Side-chain changes in a minibinder for an Actinomycetota RNA polymerase sigma factor

Target sigma factor: MRGGFSGSDFGGSANVHEQPRDELTEWALRAQDGDVIAQAAFVRLSQSDVWRNCAALCSSNDADDLTQEVYLRAFRALPSFLARSSARTWLLGIARRTCADHLRGVQRRRMLDSLLRKVRPATEPDPAGHASTADILGELTDERRTAFVLTAVLGCSYAEVAQIEQVPIGTIRSRVARAREDLIAALRHAAHV

Starting binder, 63 residues: SEIQQDVEEMLNLEDDDEIKEKYKQIYKKYKKTSPEAVPYAYIAFLAMGFTSEEAREIQREAD

Co-folded model of the target and the binder:
């Protein structure tokens, strides 16, 4: 199947070793050497995906600051980027870790705040019953939300997400299936308020 | 809310072409007036099993 040739009917097969690198990866490799134009192009081509990832995993309110943190981390790590994965997969891995660090900090601060002030709600509902993406995605466990966002929203393959999350691919398949079930249930429930 | 009702209507459709058309109508209805409603409908569309590329194609057709 992946032998480098077949008969005259290739059926859409491609040589893995000769697939062209995508535009983002090419800019990332140029950016490694300090090329300011390449650095700007790298940010420009990826910023929307990073922002959407941060907004979906954390919140729209934090997404601008988290996006900046992702790029600070990415540029510190860029000299070590070996293009063993696409730059997109590599960058989204950094975004995932940045968001996880952020959520742990927020959770710790809310726990301390709760203990000092007796009890406060973890979230405040939007006025007038407005739906929010954060509320619906918040119904999911962190693992299910991450798997859904990386696959369905950001278009990563299950194999790429398994690499990012460091779990077997079957675990990613299960998390995505459960996330869809949970989201549909939450969306139906929200419509009855 | 109005977006929650529109999304529930989409969730109740069974034909893929009808679901895509409903998503397109929701996107057109809210894209200028309620920007936060667009991501909500998008997440619902993806939860129904459609891809982000299908959603983006519909958005391009509507823009």

The site is a largely helical, hydrophobic surface of the target. Binder helix 3 lies against its Ile136, Phe148, Ala152, Val153, Leu183 and Leu187, while helix 1 meets its C-terminal stretch from Leu187 to His192. All structures and effects on binding here are computed from predicted interfaces, and none is measured. Changes always refer to the binder, and each design is built on and compared with the running best.

1. p.Arg56Glu and p.Arg60Lys replace helix 4 arginines that have no steady target contact. The pair is predicted to be advantageous and is carried forward. Glu56 grazes the target's Arg52, while Lys60 makes no lasting contact. A negative charge near that arginine may help, though neither change is tested alone.

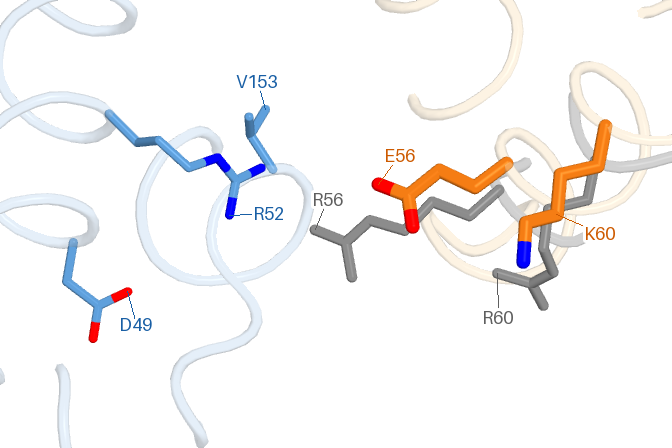
The p.Arg56Glu and p.Arg60Lys changes, with old side chains gray, new ones orange, and target Asp49, Arg52 and Val153 blue. Here and below, any dashes link polar atoms that lie close in one sampled model; some don't hold up in repeat predictions, and the text doesn't count them.

2. p.Glu8Ala and p.Ala47Leu alter helix 1 and helix 3, where Glu8 rests on target Ala191 and Ala47 on target Leu183. The result is computed to be highly unfavorable. No reliable binding pose emerges, so crowding by leucine and loss of the glutamate's contact are both only possibilities.

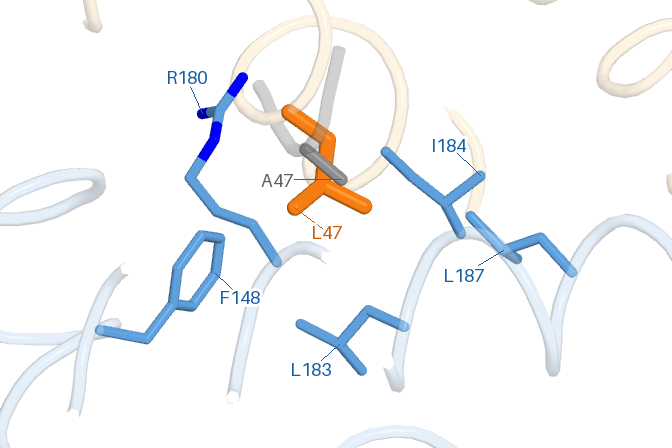
The p.Ala47Leu change beside target Phe148, Leu183, Ile184 and Leu187.

3. p.Leu11Met changes a helix 1 residue that packs against target Leu187 and Arg188, with a backbone hydrogen bond to the latter. The modelled interface deteriorates sharply. Methionine retains all these contacts, so they do not explain the loss. Perhaps branched, less flexible leucine fits more snugly.

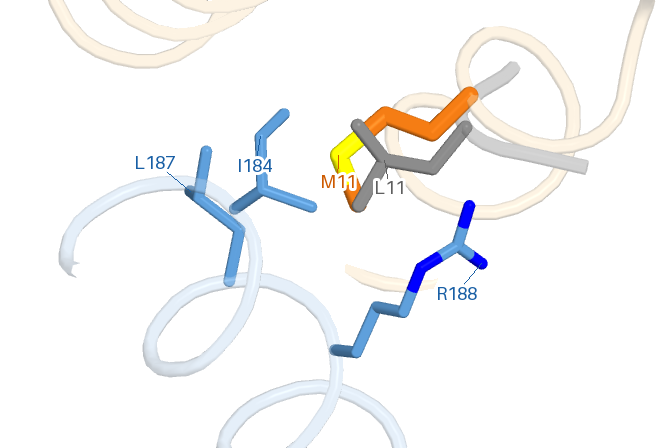
The p.Leu11Met change with target Ile184, Leu187 and Arg188.

4. p.Glu36Asp and p.Pro39Phe both fall in helix 3. Glu36 only brushes target His130 and Ala131, and Pro39 brushes target Thr133. The modelled interaction gets stronger, and both changes are kept. Asp36 hydrogen-bonds to target Ser60, and Phe39 lies against target Ala55, Ala56 and Thr133. Either the polar contact or the added nonpolar surface could be responsible.

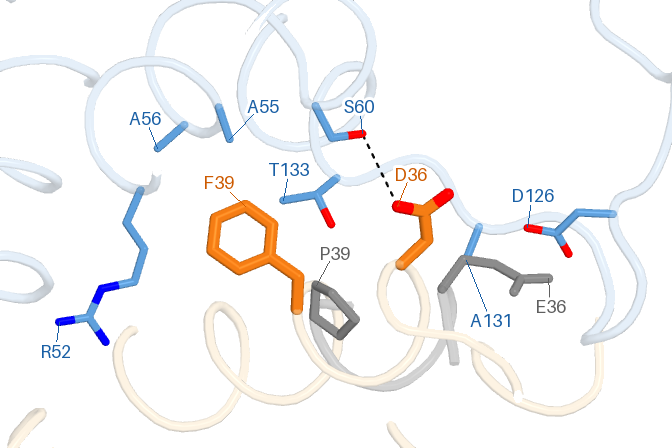
The p.Glu36Asp and p.Pro39Phe changes near target Ala55, Ala56, Ser60 and Thr133.

5. p.Gln4Ala and p.Ala47Ile replace a helix 1 glutamine lying on target Ala190 and Ala191, and the alanine on target Leu183. This is predicted to be severely damaging, and is dropped. Ala4 retains only Ala190. Ile47 reaches target Phe148, Leu183, Ile184 and Leu187 and makes a backbone hydrogen bond to Arg180, but binder Ile43 loses Phe148. The added bulk may displace its neighbor, and the shorter residue 4 may also cost something.

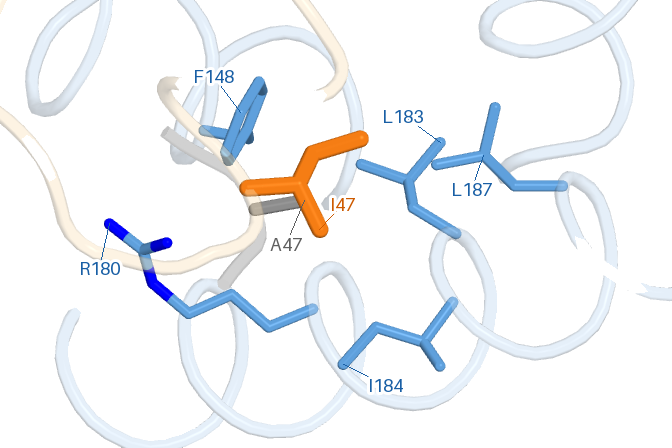
The p.Ala47Ile change among target Phe148, Arg180, Leu183, Ile184 and Leu187.

6. p.Phe39Met and p.Tyr42Phe remove a ring that sits on target Ala55, Ala56 and Thr133, and the hydroxyl of a helix 3 tyrosine hydrogen-bonded to target Arg52. The pair is predicted to be neutral, so the running best stands. Met39 holds only Thr133, while Phe42 settles on target Val153. The lost contacts may matter little, or the new packing may offset them.

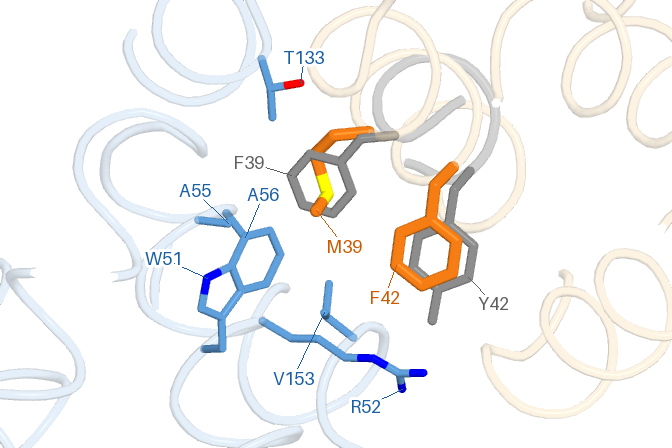
The p.Phe39Met and p.Tyr42Phe changes with target Arg52, Ala55, Ala56, Thr133 and Val153.

7. p.Ala44Gly and p.Leu46Pro lie in helix 3. Ala44 contacts target Leu187, while Leu46 covers target Ala152 and Val153 and has a backbone hydrogen bond to Arg180. The modelled interaction gets much weaker. Gly44 hardly reaches Leu187, and Pro46 trades Val153 for Phe148 while keeping the bond. Glycine and proline both tend to destabilize helices, which may add to the lost packing.

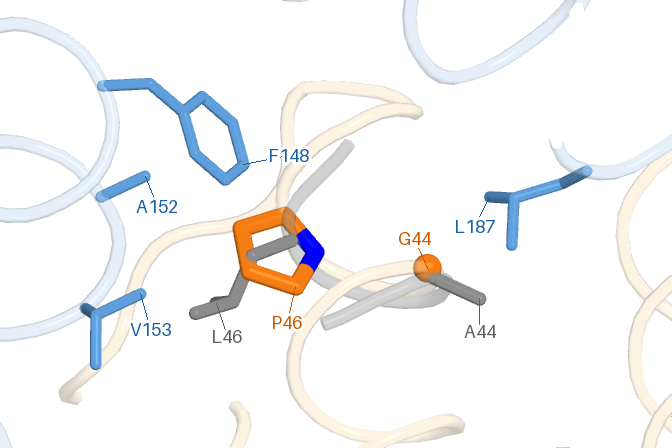
The p.Ala44Gly and p.Leu46Pro changes facing target Phe148, Ala152, Val153 and Leu187.

8. p.Gln4Phe puts a ring in place of the glutamine on target Ala190 and Ala191. The modelled interface improves, and this becomes the running best. Phe4 keeps both alanines and adds target Thr133. The binder shifts, so that its Phe39 leaves target Ala55 and Thr133 for Leu137, its Ile43 gains Ile136 and Leu137, and its Tyr40 loses a backbone hydrogen bond to Thr133. The ring probably helps both by covering nonpolar surface and by reseating helix 3.

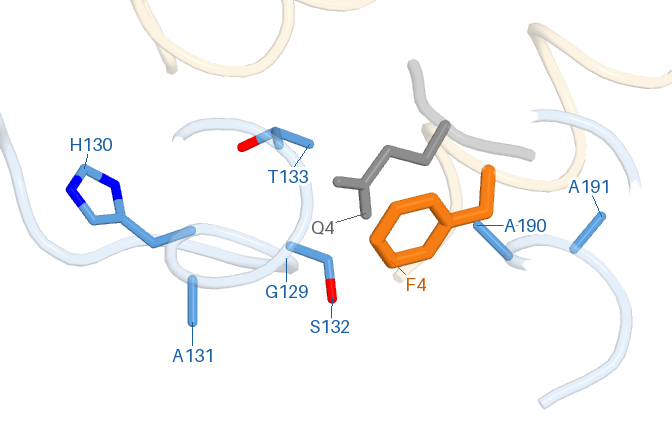
The p.Gln4Phe change with target Thr133, Ala190 and Ala191.

9. p.Phe39Tyr and p.Ala47Lys affect residues now resting on target Leu137 and on target Leu183 and Ile184, respectively. The combination is predicted to be strongly deleterious, and no dependable pose is found. A long, charged lysine among leucine and isoleucine side chains is the likelier culprit, although the tyrosine hydroxyl could contribute.

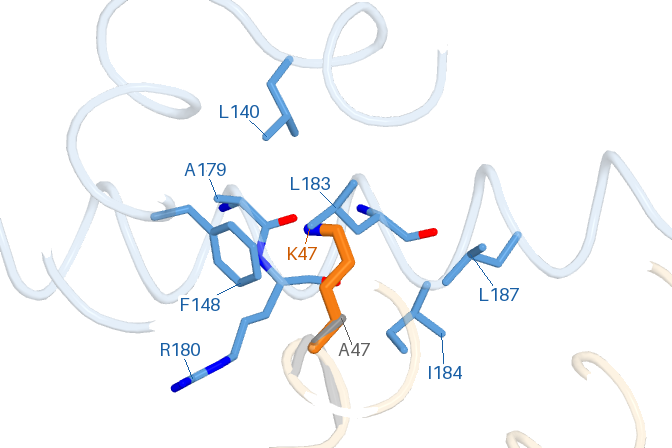
The p.Ala47Lys change, overlaid on the earlier pose, with target Phe148, Leu183, Ile184 and Leu187.

10. p.Asp36Phe and p.Leu46Val replace an aspartate now just skimming target Thr133 and Ala134, and the leucine on target Ala152 and Val153. This is computed to be very unfavorable. Phe36 packs on Thr133, which binder Tyr40 loses. Val46 touches target Phe148 and Ala152 but gives up Val153 and the Arg180 backbone bond. Valine may be too short here, though the new ring could also disturb the fit.

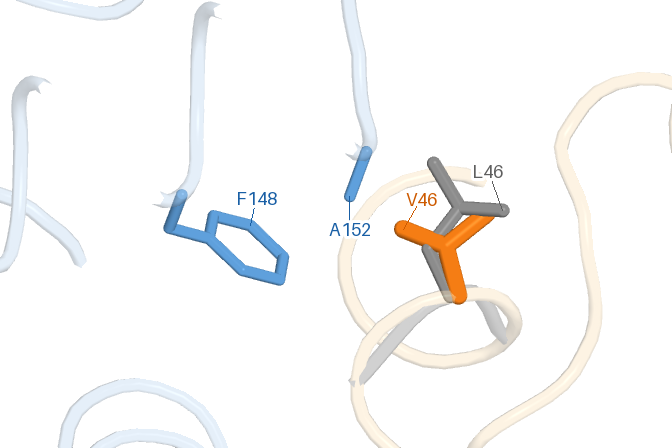
The p.Leu46Val change near target Phe148 and Ala152, with the old binder overlaid on the new pose.

11. p.Ser34Thr and p.Leu46Val combine a loop residue lacking steady target contact with the leucine on target Ala152 and Val153. The modelled interface deteriorates greatly. Thr34 stays clear of the target, and Val46 again swaps Val153 for Phe148, this time keeping the Arg180 bond. The binder moves, pulling its Phe39 off target Leu137. As the change shared with the previous design, valine is the main suspect.

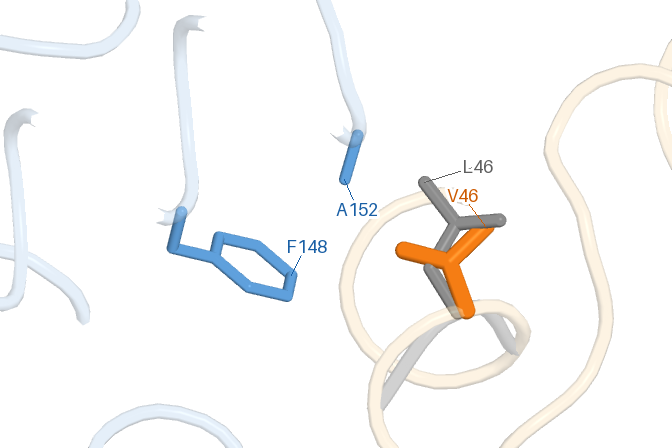
The p.Leu46Val change with target Phe148 and Ala152, the old binder superposed on the new pose.

12. p.Ser1Phe and p.Asp36Thr alter the N-terminal serine, which has no steady partner, and the aspartate skimming target Thr133 and Ala134. The pair is predicted to be very damaging. Phe1 grazes target Gly129, and Thr36 makes no lasting contact. The pose shifts, with binder Leu11 and Tyr40 both leaving target Leu187. That rearrangement may account for the loss, but its trigger is unclear.

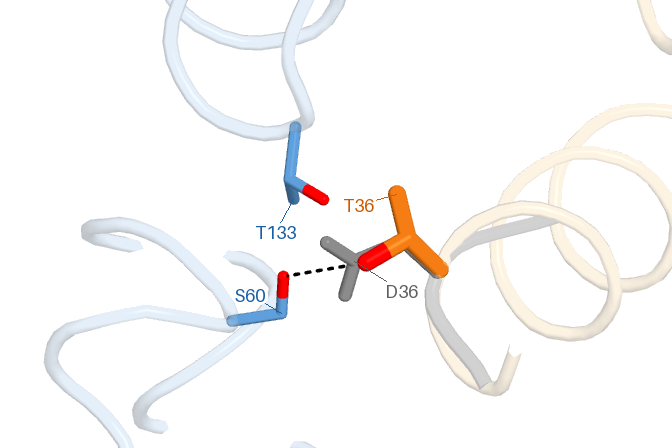
The p.Asp36Thr change near target Ser60 and Thr133, with the old binder overlaid on the new pose.

13. p.Ala47Trp alone replaces the methyl group lying against target Leu183 and Ile184. It is predicted to be highly deleterious, and the binder cannot be placed with confidence. Together with the leucine, isoleucine and lysine designs, this suggests that the helices approach too closely here for a large side chain.

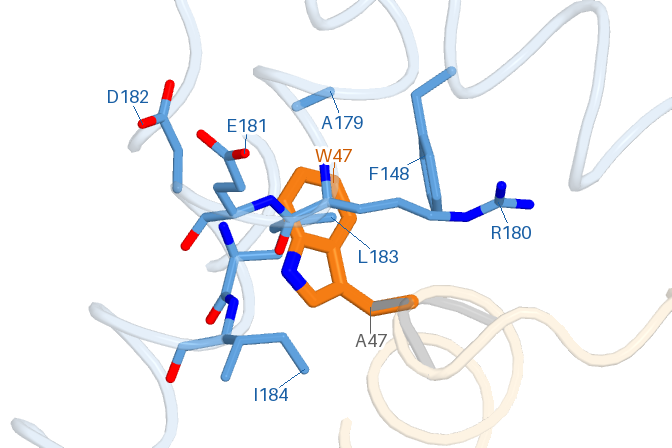
The p.Ala47Trp change, overlaid on the earlier pose, with target Phe148, Arg180, Leu183 and Ile184.

14. p.Glu8Ala and p.Leu46Ile remove a glutamate that touches target Ala191 and hydrogen-bonds to His192, and reshape the leucine on target Ala152 and Val153. The modelled interaction gets far weaker. In a shifted pose, Ala8 loses the His192 bond and scarcely meets Ala191, while Ile46 contacts target Phe148 and Ala152 without Val153 or the Arg180 bond. Like proline and valine, isoleucine misses Val153, hinting that leucine's shape matters, but the glutamate's loss may count too.

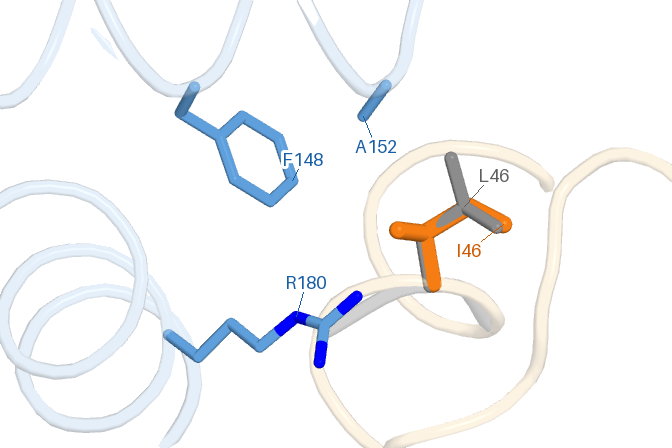
The p.Leu46Ile change with target Phe148, Ala152 and Arg180, the old binder superposed on the new pose.

15. p.Gln5Ile and p.Asp36Tyr replace a helix 1 glutamine hydrogen-bonded to the backbone of target Ala191, and the aspartate beside target Thr133 and Ala134. The result is computed to be unfavorable. Ile5 has no steady contact, while Tyr36 gains a backbone hydrogen bond to Thr133. That gain apparently cannot make up for losing the glutamine's amide, the aspartate, or both.

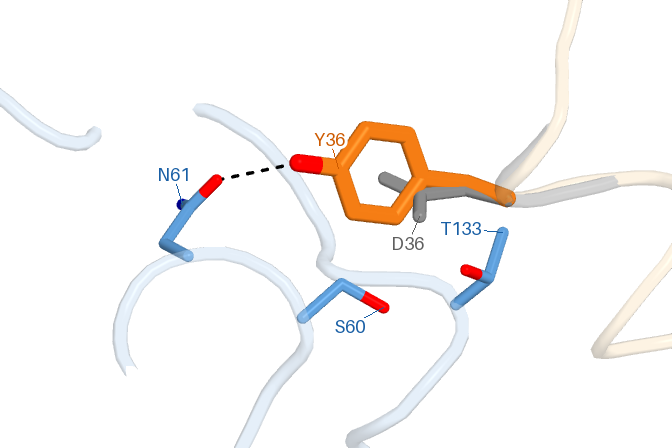
The p.Asp36Tyr change near target Ser60, Asn61 and Thr133, with the old binder overlaid on the new pose.

16. p.Ser1His and p.Phe4Tyr change the free N-terminal serine and the ring on target Thr133, Ala190 and Ala191. The modelled interface deteriorates. His1 finds no steady partner. Tyr4 moves to target His130 and Ala131, hydrogen-bonding to the latter's backbone, and binder Phe39 and Ile43 lose target Leu137 and Ile136, respectively. The hydroxyl may draw the ring out of its nonpolar seat, though it is not tested alone.

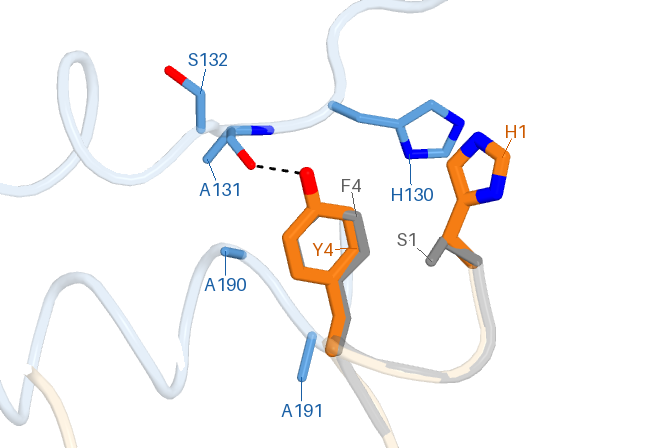
The p.Ser1His and p.Phe4Tyr changes with target His130, Ala131, Ala190 and Ala191, the old binder superposed on the new pose.

The overall best is design 8, which carries p.Gln4Phe, p.Glu36Asp, p.Pro39Phe, p.Arg56Glu and p.Arg60Lys. Its interface is confidently modelled and is predicted to be far better than the starting one.

Final binder: SEIFQDVEEMLNLEDDDEIKEKYKQIYKKYKKTSPDAVFYAYIAFLAMGFTSEEAEEIQKEAD

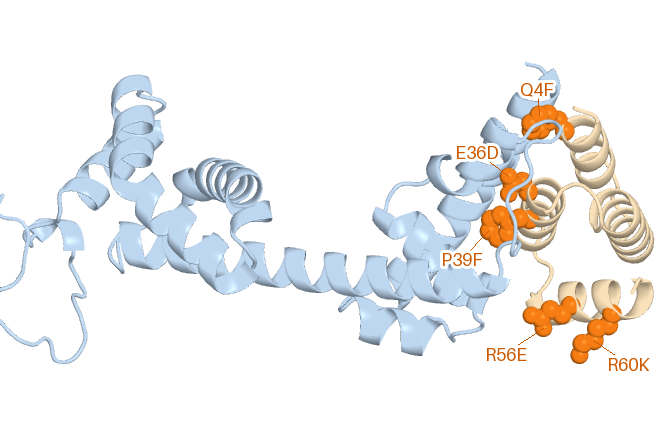
The final complex, with the target pale blue, the binder pale orange, and side chains that differ from the start as orange spheres.

The predictions favor a closely fitted hydrophobic face on binder helix 3: Phe39 on target Leu137, Tyr40 and Ile43 over target Ile136 and its neighbors, Leu46 on target Ala152 and Val153, and small alanines at 44 and 47 against target Leu187, Leu183 and Ile184. On helix 1 they favor phenylalanine at 4, leucine at 11, and polar Gln5, Glu8 and Asn12 bonding to target Ala191, His192 and Arg188, respectively. Asp36, Glu56 and Lys60 belong to the preferred design, though their separate roles are unresolved, and Met39 with Phe42 is predicted to be tolerated in an earlier pose.

The clearest things to avoid are bulk at binder position 47 and methionine at 11. With less certainty, since they were only tried in pairs, the predictions also disfavor proline or β-branched residues at 46, glycine at 44, alanine or tyrosine at 4, aromatics or threonine at 36, and removing the polar side chains at 5 and 8.